# Mutations in a minibinder against an archaeal PIN domain protein

The target is a PIN domain-containing protein from Archaea.

Target sequence: MREAVVDASVVVKWFVEEEGSDKALKVRDMYVEGEVELVAPELLVYEVLNALYYKRLFSEEEMAQVLEALEAYSFKLYPLKGEYARKALEISYRCDVTVYDASYVALAVLRDTYVYTADEKLARRLGEPYSGRVKLISSL

Starting binder sequence: SRQRLIKVGKFAANFLDEEDASELRAIVDHLESMAPDQPLNEEDEALYKRMVELAKKVPPLPGVR

The two are predicted to dock like this:
Amino acid sequence: MREAVVDASVVVKWFVEEEGSDKALKVRDMYVEGEVELVAPELLVYEVLNALYYKRLFSEEEMAQVLEALEAYSFKLYPLKGEYARKALEISYRCDVTVYDASYVALAVLRDTYVYTADEKLARRLGEPYSGRVKLISSL
Amino acid sequence: SRQRLIKVGKFAANFLDEEDASELRAIVDHLESMAPDQPLNEEDEALYKRMVELAKKVPPLPGVR
């Protein structure tokens, strides 16, 4: 079973219907079926909750249900430290991207895989050698 | 993998209609009662696959309210 990194732009679309949700749900279904193992930075949870919070669509109770879902999915989450943190900094400086974005790409690099993302700006900002680490869900 | 899907199944049951939720909870209860290392027989494998199909029915919330 292969691994892939998933970012918040994809996971948010599992909980709110918006452009690209059908493609994002394919990633969820691959994970539920056991076709792929999903991993992410610990940052993922903060980003998903914050993104949904600012959509102003969810009550506190509905947000608690989102949190329960994230815990039930049980993604392998990685803290930003050691070699992982060093790689994220390298990517951030080389590609002029935030450390937040770089943390997803760095994890993909270190685990020899790619990041599922809906963020087309990320894909365009990355140059060699990192551009091949991004897989836009629009292509699914 | 089995234990992860059991957790997903418990969560998913809260978002399905009553008939699907009842079926899913029964499957979860059965699979959870088994020893973690116990191999699945053919009937249990069918239940596992059914649990996957039910879990995939959980929808996102509408994007506008």

Every structure and outcome here is a computed prediction, and none has been measured in the laboratory.

## L61P

Q: Binder loop residue L61 makes a backbone-to-backbone hydrogen bond with target F15. Does L61P improve predicted binding?

A: No, it makes predicted binding worse, and the starting design remains the running best. The model cannot place this variant reliably. Proline lacks an amide hydrogen and restricts the backbone, and either property could disrupt the pairing with target F15.

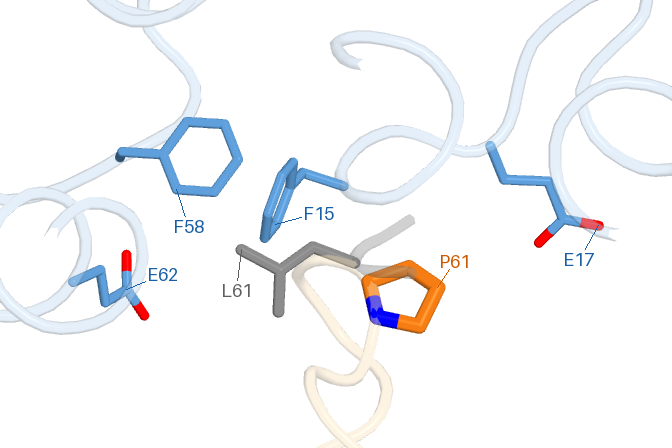
L61P near target F15, E17, F58 and E62, with the old side chain in gray, the new one in orange and target residues in blue. Each close-up shows one of several predicted models, with close polar atoms joined by dashes; the text goes by what most predictions agree on, which may be fewer bonds.

## V52N

Q: V52, on binder helix 3, rests against target E33. Is V52N expected to strengthen binding?

A: No, predicted binding gets far weaker. With no dependable structure to inspect, we can only infer that this spot suits a small nonpolar side chain better than an amide that needs hydrogen-bond partners.

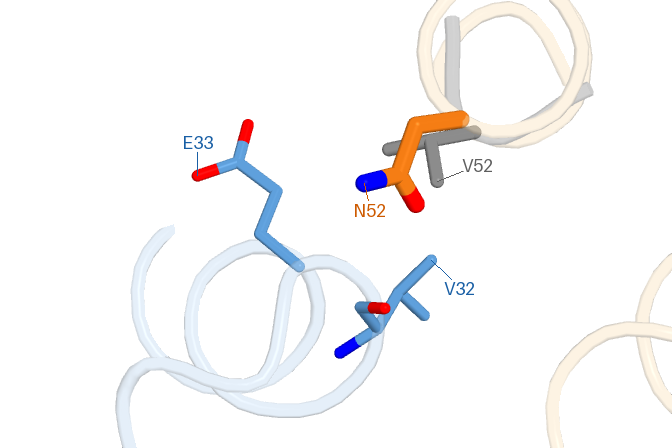
V52N beside target V32 and E33.

## R4W

Q: R4, on binder helix 1, lies against target Y31, hydrogen-bonds to its backbone and forms a salt bridge with target E37. Judge the R4W variant: does predicted binding drop?

A: Yes, it drops, and the binder's placement becomes uncertain. Tryptophan cannot keep the salt bridge, and its broad, rigid rings may fit poorly where a flexible chain lies comfortably.

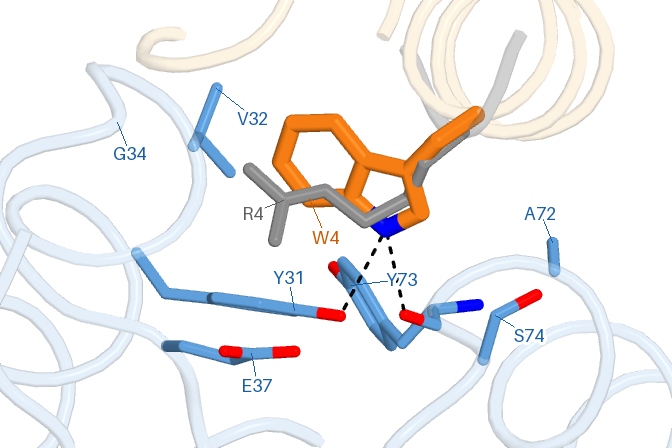
R4W among target Y31, V32, E37 and Y73.

## K56R

Q: K56, on binder helix 3, touches target D29 and E33, forms a salt bridge with the latter and hydrogen-bonds through its backbone to target R28. Which direction does predicted affinity move with K56R?

A: Downward, by a long way, and no trustworthy arrangement emerges. The charge is preserved, so the likely difficulty is the size and shape of arginine's flat guanidinium group.

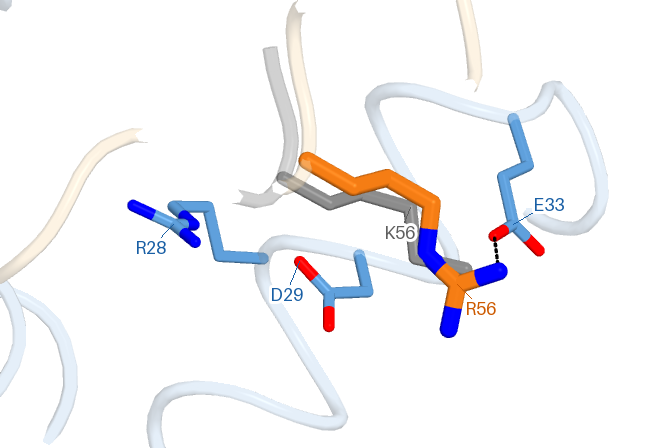
K56R with target R28, D29 and E33.

## V64A

Q: V64, in the binder's tail loop, only grazes target L57. In the model, does V64A tighten or loosen the complex?

A: Neither; the modelled complex is about as tight, and we keep the starting design. A64 settles against target L57 and makes a backbone-to-backbone hydrogen bond with it, while binder K7 loses touch with target A72. The gain and loss may cancel.

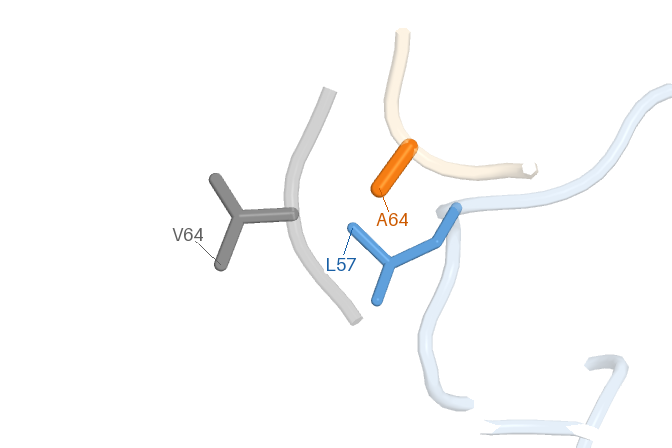
V64A near target L57, with the old binder laid onto the new pose.

## P60N

Q: Binder loop residue P60 nestles among target F15, V16, E17 and L25. Does P60N improve computed binding?

A: No, computed binding worsens, and the new contacts are too uncertain to read. Proline probably supplies both a compact nonpolar surface and a fixed bend in the loop, and asparagine offers neither.

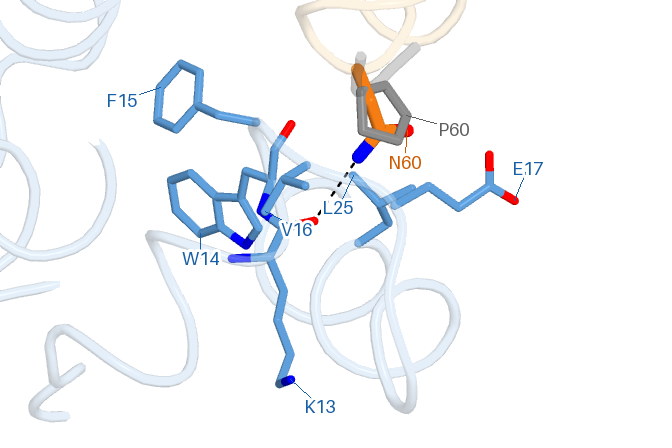
P60N facing target F15, V16, E17 and L25.

## F11W

Q: F11, on binder helix 1, lies over target A69 and A72. Is F11W predicted to strengthen binding?

A: Yes, predicted binding strengthens, and this variant becomes the running best. W11 contacts target F15, E68 and A69 and hydrogen-bonds to target Q65 at both backbone and side chain. Binder R4 meanwhile gains contact with target Y73 but loses its bond to the Y31 backbone. Tryptophan likely helps by combining a larger aromatic face with a ring NH, a donor that phenylalanine lacks.

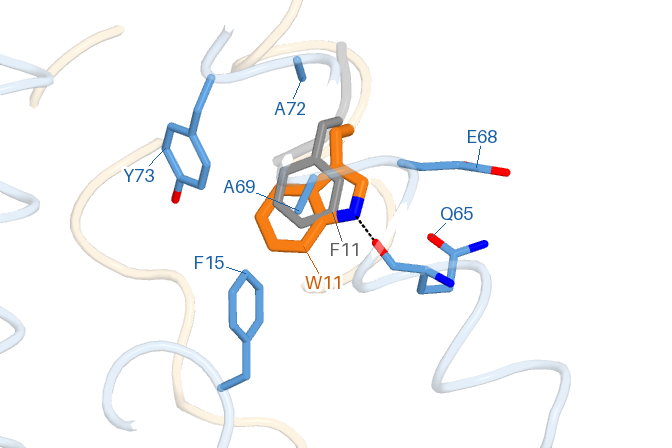
F11W against target F15, Q65, E68, A69 and A72.

## P60L

Q: With W11 in place, binder loop residue P60 touches target F15, V16 and E17. Judge the P60L variant: does modelled binding drop?

A: Yes, it drops. L60 keeps those neighbours and reaches target W14, and binder L61 gains contact with target F15, but the backbone of binder V58 loses its hydrogen bond to target R28. Extra nonpolar contact apparently cannot replace the loop shape that proline sets.

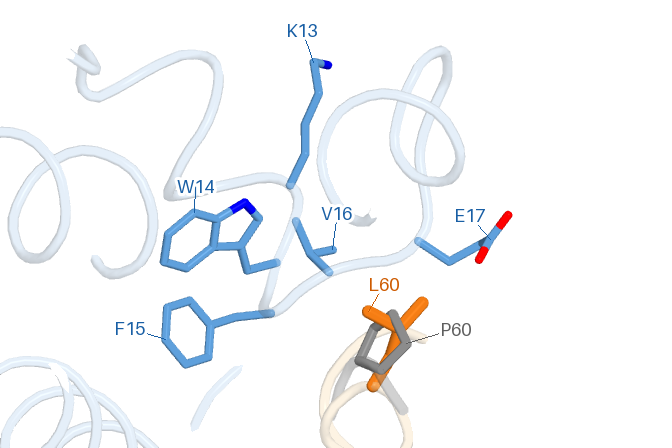
P60L beside target W14, F15, V16 and E17.

## L5N/V64K

Q: L5, on binder helix 1, just brushes target V32. In the running best, binder tail residue V64 pairs its backbone with that of target L57 and touches target F58 and S59. Which way does predicted affinity move with L5N/V64K?

A: Upward, by a large margin, and both mutations are carried forward. N5 hydrogen-bonds to the backbone of target V32, while K64 retains only the pairing with L57. Binder R4 regains its bond to the target Y31 backbone and gives up the E37 salt bridge. The N5 bond is a plausible cause, but this variant cannot separate the two mutations.

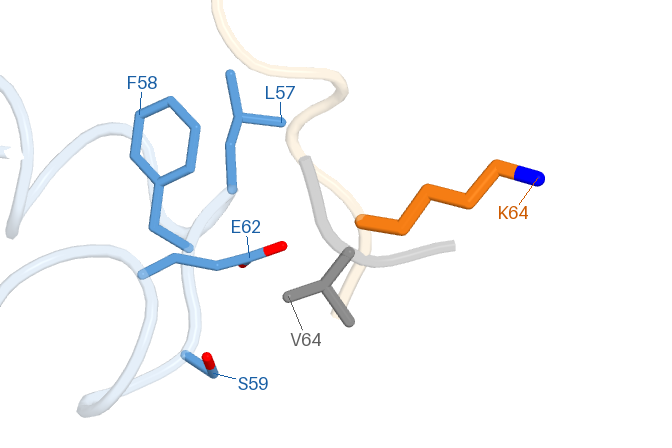
V64K alongside target L57, F58, S59 and E62.

## N5I

Q: N5, on binder helix 1, now bonds to the backbone of target V32. In the model, does N5I tighten or loosen the complex?

A: It loosens the modelled complex. I5 leans on V32, but its side chain cannot hydrogen-bond. Binder R4 trades its Y31 backbone bond and Y73 contact for target E37 and S74, binder L61 reaches target E62, and binder V58 loses its bond to target R28. Nonpolar contact seems a poor substitute for asparagine's bond.

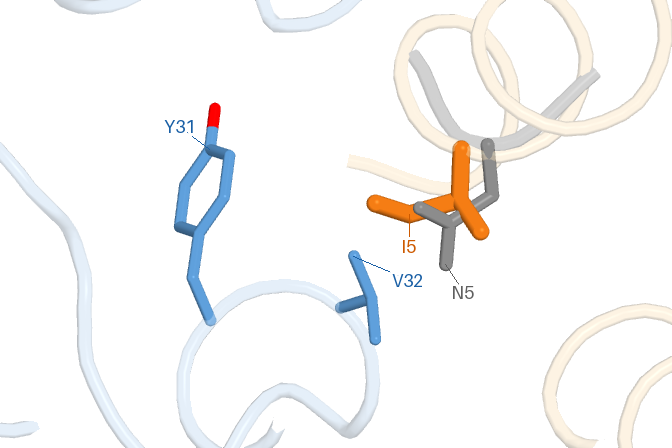
N5I next to target Y31 and V32.

## R4E/E53R

Q: R4, on binder helix 1, hydrogen-bonds to target Y31 and rests on it and Y73. E53, on binder helix 3, sits near the like charge of target E33. Does R4E/E53R improve predicted binding?

A: No, it makes predicted binding far worse, leaving no reliable picture of the complex. R53 might ease repulsion from target E33, while E4 shortens the chain lying on the tyrosines and puts a negative charge near target E37. That makes R4E a suspect, although neither mutation is tested alone.

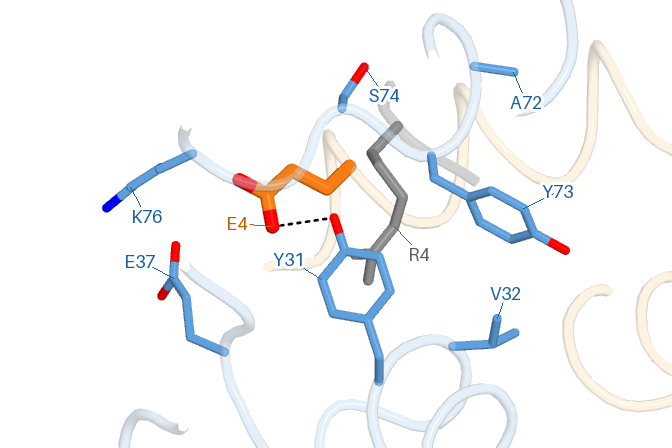
R4E near target Y31, E37 and Y73.

## N14H

Q: N14, on binder helix 1, makes only glancing contact with target Q65. Is N14H expected to strengthen binding?

A: No, predicted binding gets weaker. H14 has no lasting contact with the target, and so small a change in contacts does not explain the decline.

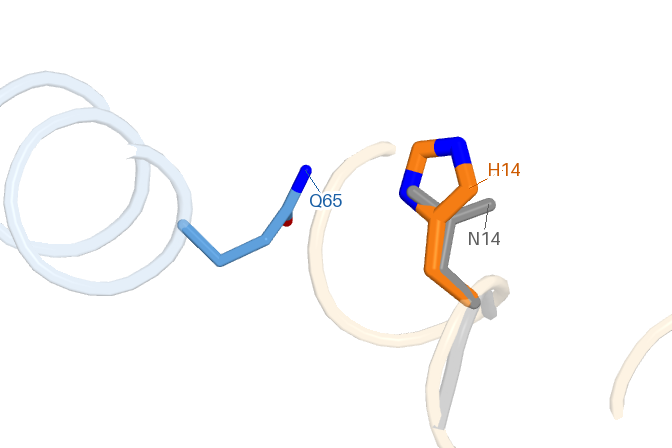
N14H near target Q65.

## D44E

Q: D44, on binder helix 3, has no consistent partner on the target. Judge the D44E variant: does computed binding drop?

A: No, it holds roughly steady, and the running best keeps D44. E44 finds no partner either, so swapping one acid for another here probably matters little.

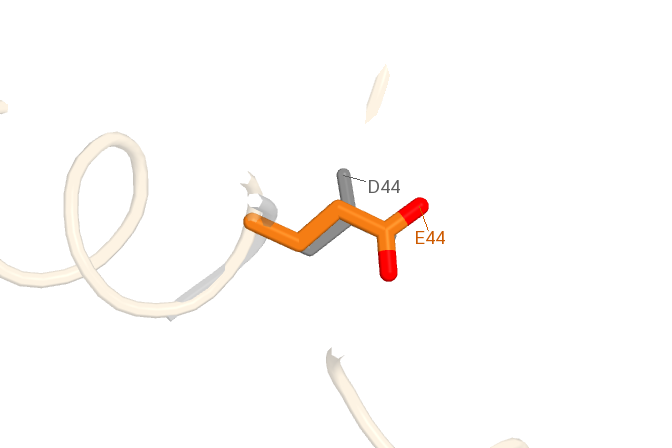
D44E, with no target residue close enough to draw.

## N5A/K64L

Q: On the binder, helix 1 residue N5 bonds to the backbone of target V32, and tail residue K64 pairs backbones with target L57. Which direction does predicted affinity move with N5A/K64L?

A: Steeply downward. A5 makes no sustained contact, and L64 touches target E17 instead of pairing with L57. Binder R4 recovers the salt bridge with target E37, which apparently cannot offset losing both anchors. How the cost divides between the mutations is unknown.

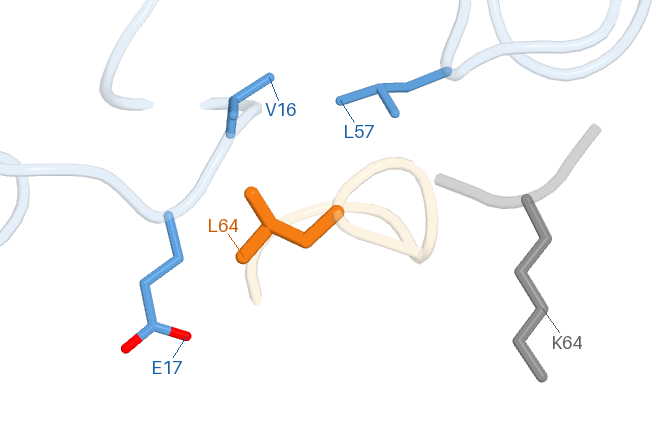
K64L with target V16, E17 and L57, the old binder overlaid on the new pose.

## P60N with N5, W11 and K64

Q: In the running best, binder loop residue P60 sits against target F15, V16, E17 and L25. In this background, does P60N tighten or loosen the modelled complex?

A: It loosens the modelled complex. N60 bonds to the backbone of target W14 and keeps its neighbours except L25. As with P60L, binder L61 gains contact with target F15 while binder V58 loses its bond to target R28. Two unlike replacements share this effect, which suggests that proline's ring organizes the loop.

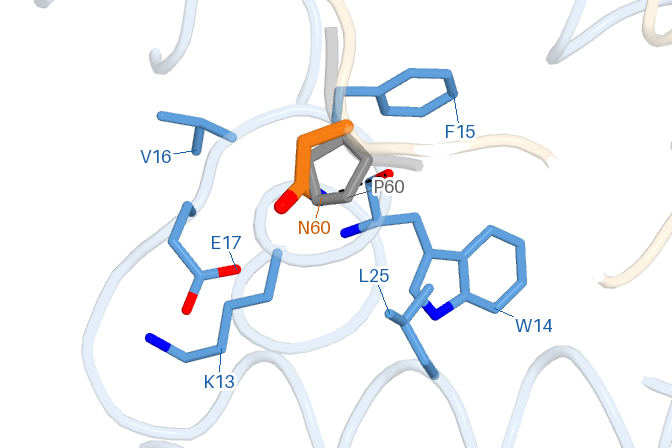
P60N among target W14, F15, V16, E17 and L25.

## R4M

Q: R4, on binder helix 1, lies across target Y31 and Y73, bonding to the backbone and side chain of Y31. Does R4M improve predicted binding?

A: Yes, and this variant becomes the running best. M4 gives up those hydrogen bonds and fits against target Y31, V32 and Y73. Binder K56 and L61 gain contact with target R28 and F15 respectively, and the binder G63 backbone bonds to target E62. Binder V52 leaves target E33, and binder V58 loses its bond to target R28. A flexible nonpolar chain likely suits this aromatic patch better than a charged group or bulky tryptophan.

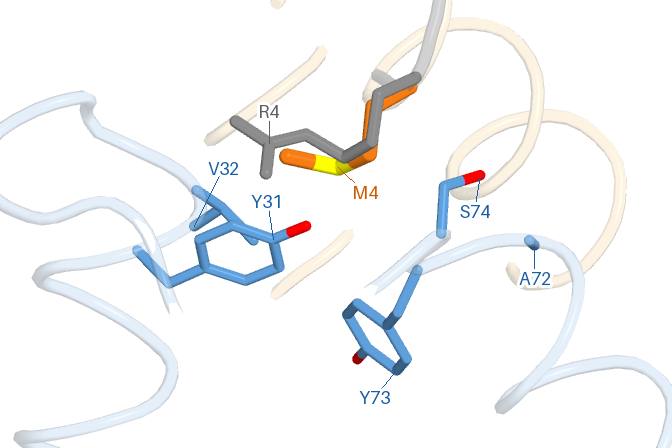
R4M against target Y31, V32 and Y73.

## N5G

Q: Next to M4 on binder helix 1, N5 still bonds to the backbone of target V32. Is N5G predicted to strengthen binding?

A: No, predicted binding gets much weaker. G5 has no persistent target contact, and binder K56 no longer rests against target R28. Like isoleucine, glycine removes the hydrogen bond, but it also offers no side-chain surface and may destabilize the helix.

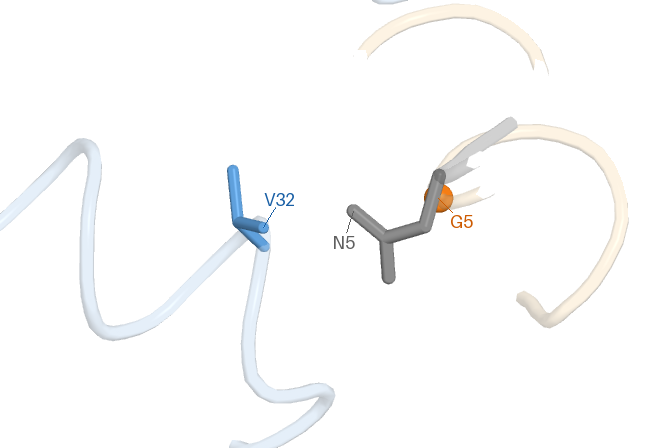
N5G beside target V32.

## L61Y

Q: Binder loop residue L61 pairs backbones with target F15 and tucks against target F15 and F58. Judge the L61Y variant: does predicted binding drop?

A: Yes, it drops. Y61 keeps the backbone bond and the F58 contact, but leans on target E62 instead of F15. Binder G63 loses its bond to target E62, and binder K64 lets go of target L57. The larger ring probably displaces the tail.

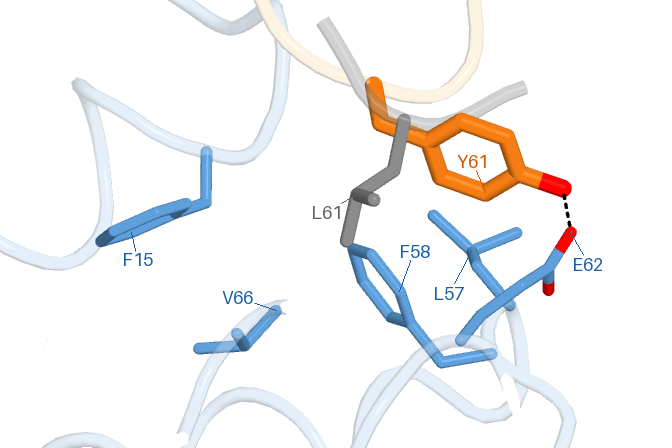
L61Y among target F15, L57, F58 and E62.

## What this target wants from a binder

The best design overall is R4M/L5N/F11W/V64K. It is predicted to bind far better than the starting design, and its interface is modelled with confidence.

Final binder sequence: SRQMNIKVGKWAANFLDEEDASELRAIVDHLESMAPDQPLNEEDEALYKRMVELAKKVPPLPGKR

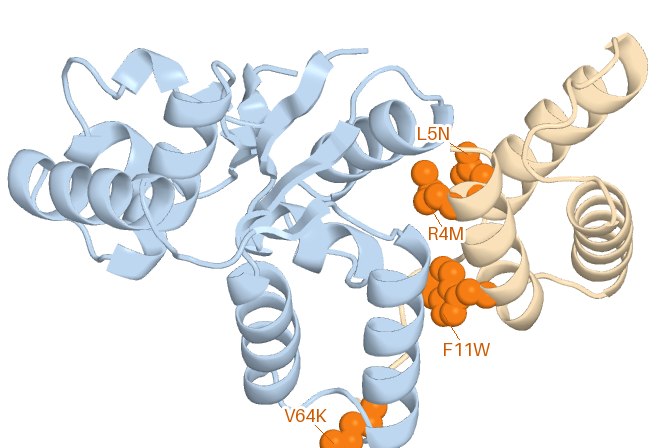
The whole final complex, with the target in pale blue, the binder in pale orange and side chains that differ from the start as orange spheres.

On binder helix 1, the predictions favor flexible, nonpolar methionine at position 4 against target Y31, V32 and Y73, and asparagine at 5 to bond with the V32 backbone. They favor tryptophan at 11, which covers target F15, E68 and A69 while bonding to Q65. On helix 3, they prefer valine at 52, beside target V32, and lysine at 56 for the salt bridge with target E33.

In the binder's tail, they favor proline at 60 and leucine at 61, with the backbones of 61 and 64 paired to target F15 and L57. Lysine at 64 is never tested alone, so its own contribution remains open.

The predictions argue against tryptophan, and probably an acid, at binder position 4, and against side chains that cannot hydrogen-bond at 5. They also disfavor histidine at 14, asparagine at 52, arginine at 56, leucine or asparagine at 60, and proline or tyrosine at 61. Along the tail especially, a new contact seems not to pay when it costs a neighbouring backbone hydrogen bond.